The target was an anti-sigma factor antagonist from Acidobacteriota.

Target sequence: MKCVVEQHEGFTIVRIEGRIDIGDGDIKLRHGVREAALFDCPGIILDFTKVTYMDSSGIGELVSIYSELQKSGKNMCLAHLNAKIYDLMTLTQLIAVLPVFDSVEDAMMTMIKAA

Starting nanobody, numbered sequentially along the chain: QVQLQESGGGLVQPGGSLRLSCAASGRIFGIDIMSWFRQAPGKEREFVAVALKSGGLTFYADSVQGRFTVSRDDAKNTVYLQMNSLKPEDTAVYYCAILAGVSPDDDGVYWGQGTQVTVSS

Computed backbone of the complex, before any changes:
Amino acid sequence: MKCVVEQHEGFTIVRIEGRIDIGDGDIKLRHGVREAALFDCPGIILDFTKVTYMDSSGIGELVSIYSELQKSGKNMCLAHLNAKIYDLMTLTQLIAVLPVFDSVEDAMMTMIKAA
Amino acid sequence: QVQLQESGGGLVQPGGSLRLSCAASGRIFGIDIMSWFRQAPGKEREFVAVALKSGGLTFYADSVQGRFTVSRDDAKNTVYLQMNSLKPEDTAVYYCAILAGVSPDDDGVYWGQGTQVTVSS
């Protein structure tokens, strides 16, 4: 699993590649988002374009990270989910809690309007 | 082939309790997520509760928080919903749903056929 933190137009993008699963992907996701949170930005966008799999440990990390970011006054959203991960978000009701967008560009546009 | 069988539904008075069960059978590699949904007549299906395999995390709809408890028995591939302090608005068909792998790389969503819960005085 790879996690690359980039800045684009005042937003911080965490580009994720591979599996967000117990033992490796979940830990790397937590570290990547915490690294992203060090930047002074209105929000963090998790880019799922190259994510191939996520299990309930990944879900647990998303919940934990989202709560942590909210306490520090930062927003977090997800972009470009595949069908299996979308189903996962639906079954856990996270689709109603975490903002989900079709693309990183859509996420940035929406977060600008909400800021 | 994965099959879900709900049980435990019925008629109960307001303030009463029921325990629903949903057993998964067939060729199952593992069950990562076990959820309950419900649908009242003329309404959209709504989320009730979910139990994650990892960390033992559970989440509930606001309308049932504190009254319902979801649990799972992974040895039996079974999820339970303990429903306490039942109200007429809890009347619905209750469905279980699971995210289960039939092979290491093939996860899918499976739905049960539902069990009726009726709360009336």

All structures and binding effects described here were predicted by computer, not measured.

The first design made the substitution L52G in the nanobody's CDR2. The starting parent could not be placed reliably on the target, so the leucine had no known partners. Predicted affinity fell, and the placement stayed uncertain. Glycine removes a hydrophobic side chain and loosens the backbone, but no contacts were available to show whether either mattered.

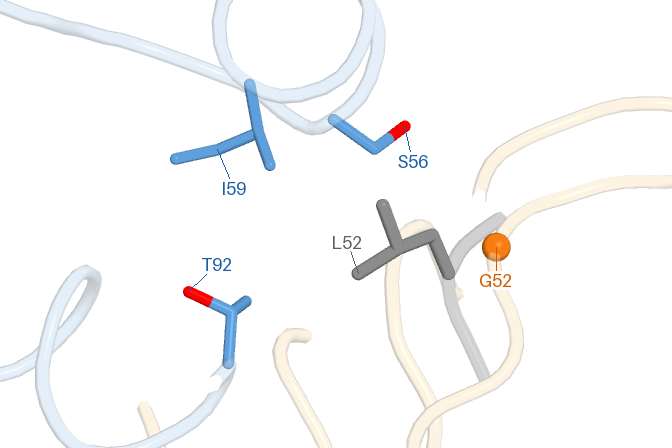
L52G near target S56, I59 and T92, with the old side chain gray, the new one orange and target residues blue. Only one of the repeated predictions is pictured each time, with dashes for its possible hydrogen bonds; the text counts only contacts that most of the models share.

V50L lengthened another CDR2 side chain whose contacts were unknown. This substitution was expected to hurt. The model again settled on no clear binding mode, leaving the cause open.

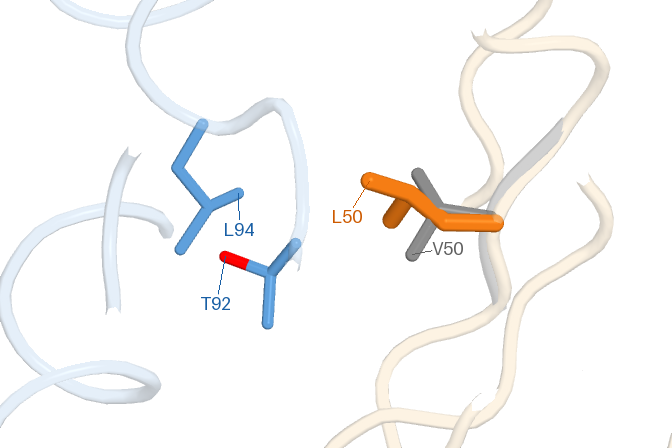
V50L near target T92 and L94, with the old binder laid onto the new pose.

In CDR3, D107Y replaced an aspartate, likewise without assigned partners, with tyrosine. Predicted affinity rose, and this design became the parent. A defined interface now appeared, with Y107 lying against target Y53 and K84 and hydrogen bonding to K84 through its own backbone. An aromatic ring probably suits this site because it can cover both a tyrosine and the hydrocarbon stem of a lysine, which a short carboxylate cannot.

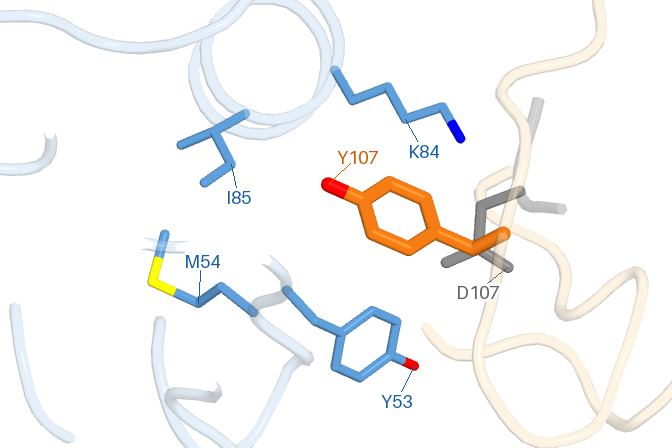
D107Y with target Y53, M54, K84 and I85.

D32N converted a CDR1 carboxylate, hydrogen bonded to target Y53, into an amide. Predicted affinity fell sharply, and the nanobody lost its defined position. Asparagine is nearly the same size, so the site may depend on aspartate's charge and its strength as a hydrogen bond acceptor.

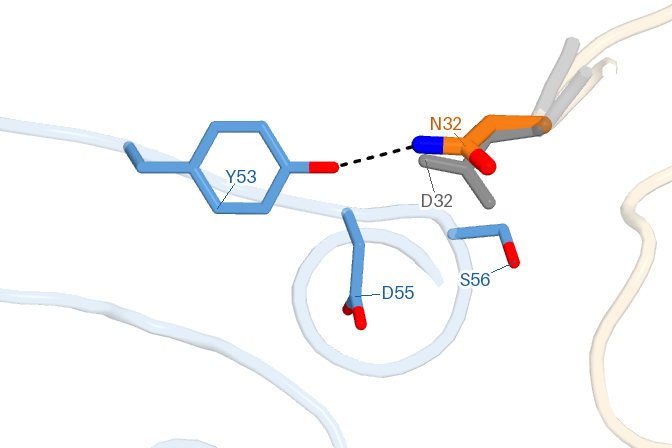
D32N with target Y53, D55 and S56.

Next came V109Y, at a CDR3 valine that rested against target D87 and L91. The change was expected to hurt. No dependable complex emerged, perhaps because a tyrosine ring was too large to sit where valine had met this helix.

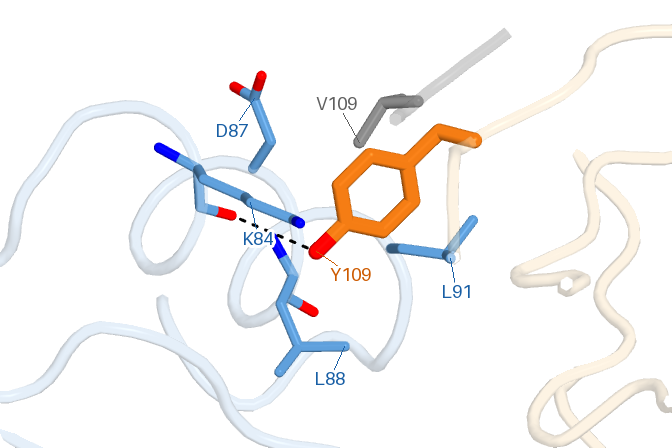
V109Y with target K84, D87, L88 and L91.

I33F/F59L altered both CDR1 and CDR2. Nanobody I33 had contacted target L88 and T92, whereas F59 had no consistent partner. The pair brought a large fall in predicted affinity and left the binding mode unresolved. A rigid ring at position 33 may have crowded the target, but its effect could not be separated from that of F59L.

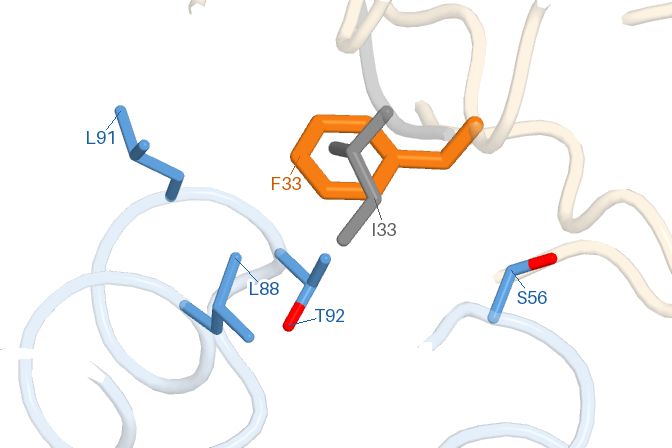
I33F with target S56, L88, L91 and T92.

L52G/D105Q revisited the CDR2 glycine together with a CDR3 substitution. In this parent, L52 leaned on target S56 and I59, and D105 formed a salt bridge with target R19. Together they were expected to hurt badly. The complex became uncertain, plausibly because glycine gave up the packing and neutral glutamine the charge pairing. L52G alone had lowered predicted affinity in the starting design, but the share of each here was unknown.

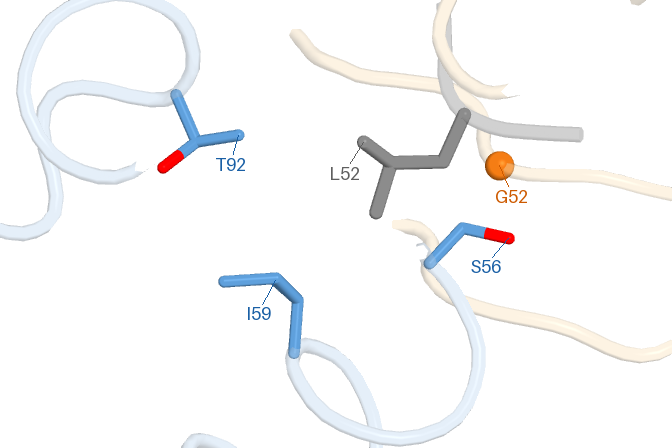
L52G with target S56, I59 and T92.

S35M/I98M introduced methionines into CDR1 and CDR3. S35 had hydrogen bonded to the backbone of target L91, while I98 only grazed that leucine. Predicted affinity dropped steeply, and the model could no longer place the nanobody. Methionine lacks serine's hydroxyl and needs more room, a possible explanation, although I98M may also have contributed.

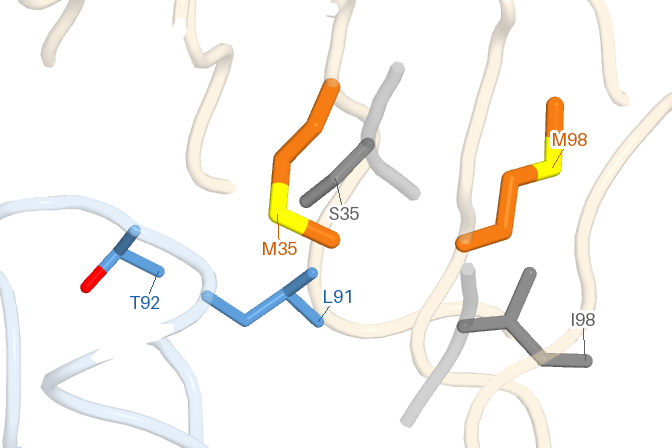
S35M/I98M with target L91 and T92.

F59W enlarged the CDR2 phenylalanine that had made no lasting contact with the target. Predicted affinity rose greatly, and this design, which retained Y107, became the parent. W59 nestled against target T92 and L94 and hydrogen bonded to the T92 backbone. Tryptophan offers both a broader ring and an NH donor, which probably suited this mix of nonpolar surface and available carbonyl. Elsewhere, nanobody D32 gained hydrogen bonds to the side chain and backbone of target S56, and nanobody W111 reached target L91.

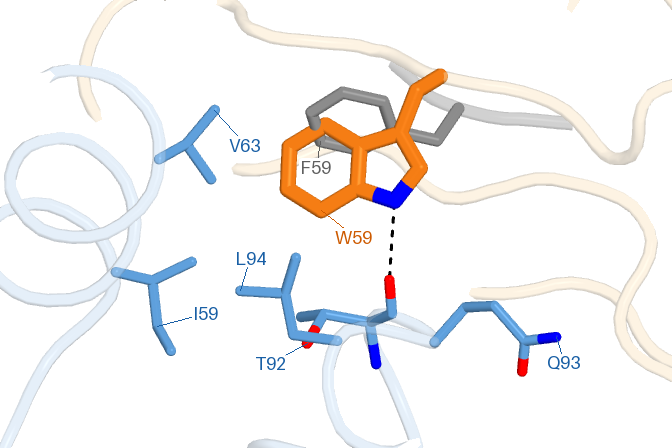
F59W with target I59, V63, T92, Q93 and L94.

At the base of CDR3, A97L replaced an alanine that just brushed target L91. The substitution was expected to hurt severely. No credible arrangement remained, suggesting that the slight contact had not meant there was room for a leucine.

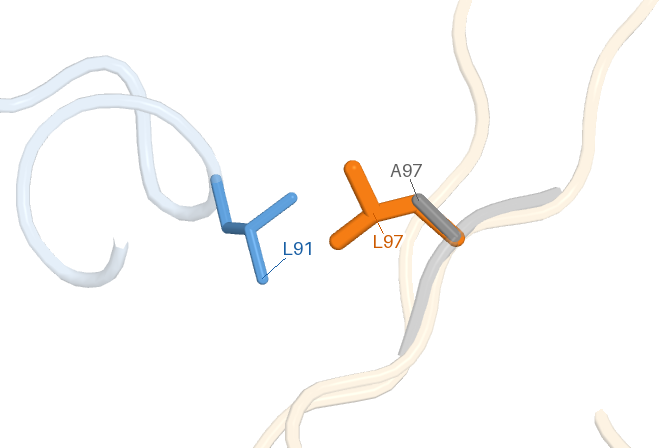
A97L near target L91, with the variant laid onto the earlier design's pose.

D32K reversed the charge of the CDR1 aspartate, which now sat against target D55 and S56 and hydrogen bonded to the serine. Predicted affinity plunged, and the docking became unreliable. Lysine might have seemed a natural partner for D55, but it cannot accept hydrogen bonds. Taken with D32N, this suggested that the site wanted a short, charged acceptor.

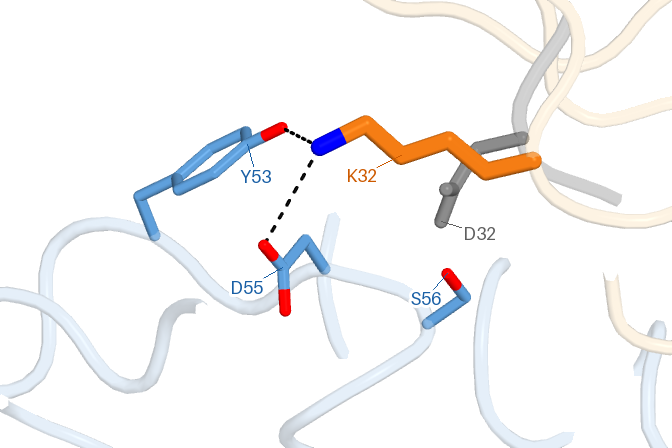
D32K with target Y53, D55 and S56.

With V50W, an indole replaced the CDR2 valine that contacted target T92. There was a large fall in predicted affinity. The nanobody had no settled position, and since leucine had also been unfavorable here, the space beside T92 probably accommodated only a compact side chain.

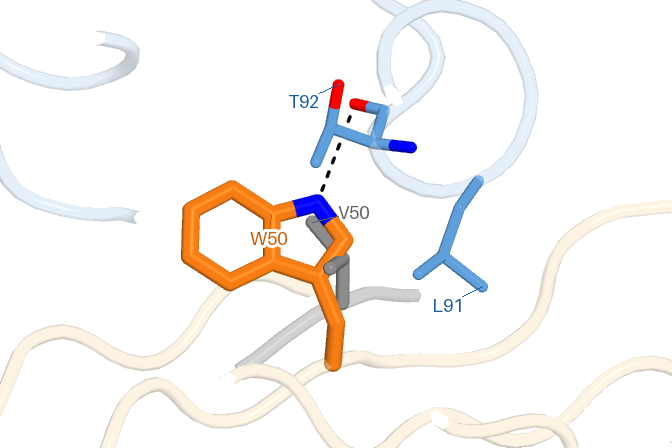
V50W with target L91 and T92.

W59V/Y107E changed both aromatic residues acquired so far. W59 had engaged target T92 and L94, and Y107 had engaged target Y53 and K84, each through packing and hydrogen bonding. The combination was expected to hurt greatly, and it yielded no well-defined complex. Losing the ring surfaces was the likely cause, though the cost could not be divided between them. Any attraction between glutamate and target K84 did not compensate.

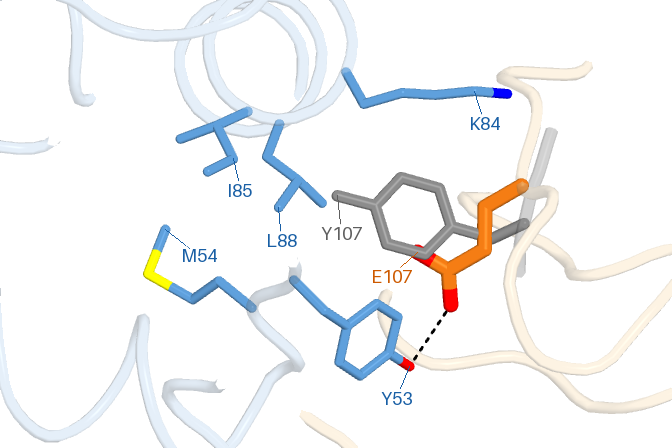
Y107E with target Y53, M54, K84, I85 and L88.

I98V trimmed a methyl group from the CDR3 isoleucine at the fringe of target L91. Predicted affinity was essentially unchanged, and the parent was kept. Valine made the same glancing contact, suggesting that the methyl had contributed little. Nanobody I33 and S35 gained packing against L91 while W111 lost it, and target K84 lost its salt bridge with nanobody D106 and its packing with Y107.

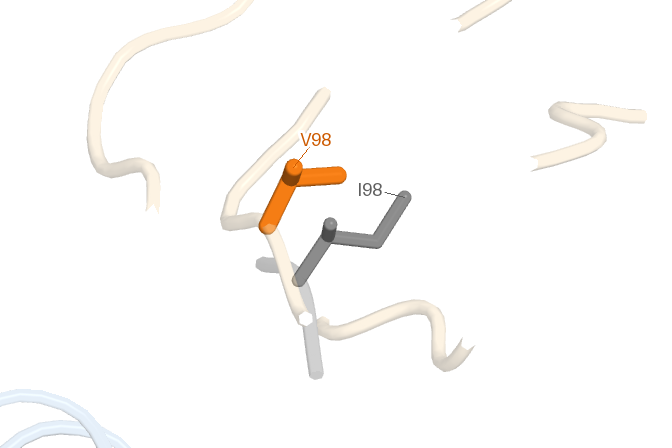
I98V, with no target residue close enough to be drawn.

Y107W exchanged the CDR3 tyrosine lying against target Y53 and K84 for a larger ring. It was expected neither to help nor to hurt, so tyrosine stayed. W107 kept the Y53 contact and the backbone hydrogen bond to K84 but no longer packed against that lysine. Nanobody I33 and S35 again gained contact with target L91, while the D106 salt bridge and the W111 contact disappeared. Either ring seemed able to serve the Y53 site.

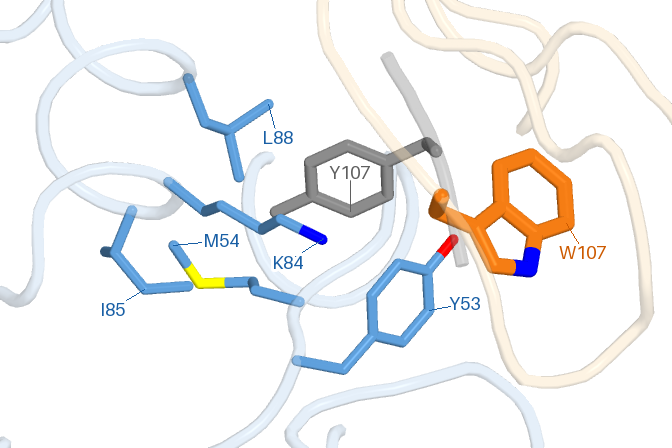
Y107W with target Y53, M54, K84, I85 and L88.

I33V/G101P shortened the CDR1 isoleucine that contacted target L88 and T92 and replaced a CDR3 glycine with no regular partner. Predicted affinity rose, and both substitutions were carried forward. V33 kept only the T92 contact, and P101 lightly touched target Y53. Nanobody W59 gained packing against target I59, A97 settled onto target L91 as W111 left it, and the P104 backbone hydrogen bonded to target R19. Proline may have stiffened the loop, or valine may have allowed a closer fit, but neither was tested alone.

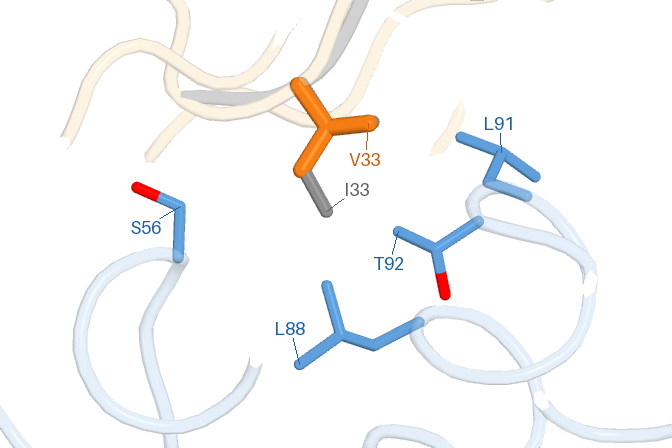
I33V with target S56, L88, L91 and T92.

The best design overall was I33V/F59W/G101P/D107Y. Its predicted affinity was far above that of the start, although its modelled interface was only moderately certain.

Final sequence: QVQLQESGGGLVQPGGSLRLSCAASGRIFGIDVMSWFRQAPGKEREFVAVALKSGGLTWYADSVQGRFTVSRDDAKNTVYLQMNSLKPEDTAVYYCAILAPVSPDDYGVYWGQGTQVTVSS

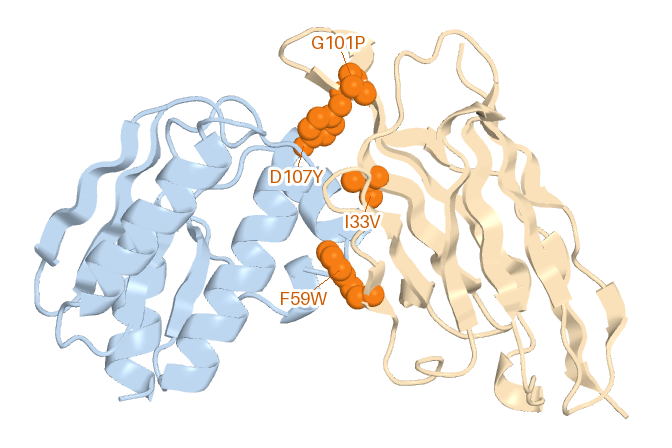
The final complex, with the target pale blue, the nanobody pale orange and side chains that differ from the start as orange spheres.

For this target, the predictions favored aromatic residues at two nanobody positions. Position 59 was best served by tryptophan, which covered target I59, V63, T92 and L94 and hydrogen bonded to the T92 backbone. Position 107 took tyrosine or tryptophan against target Y53, with a backbone hydrogen bond to K84.

Around target L88, L91 and T92, the predictions favored compact side chains: nanobody V33, V50, A97 and V109, with S35 hydrogen bonding to the L91 backbone. Nanobody L52 supplied packing against target S56 and I59, and aspartate was preferred at position 32 beside S56. Nanobody D105 and D106 paired with target R19 and K84, although neither was tested alone and the D106 bridge could vanish with little predicted effect. Proline at 101 was favored in combination with V33.

The predictions argued against enlarging positions 50, 97 or 109, neutralizing or reversing the charge at 32, stripping position 52 to glycine, or removing both aromatic anchors. Bulk at 33 and 35 also looked risky, though that evidence came only from paired substitutions.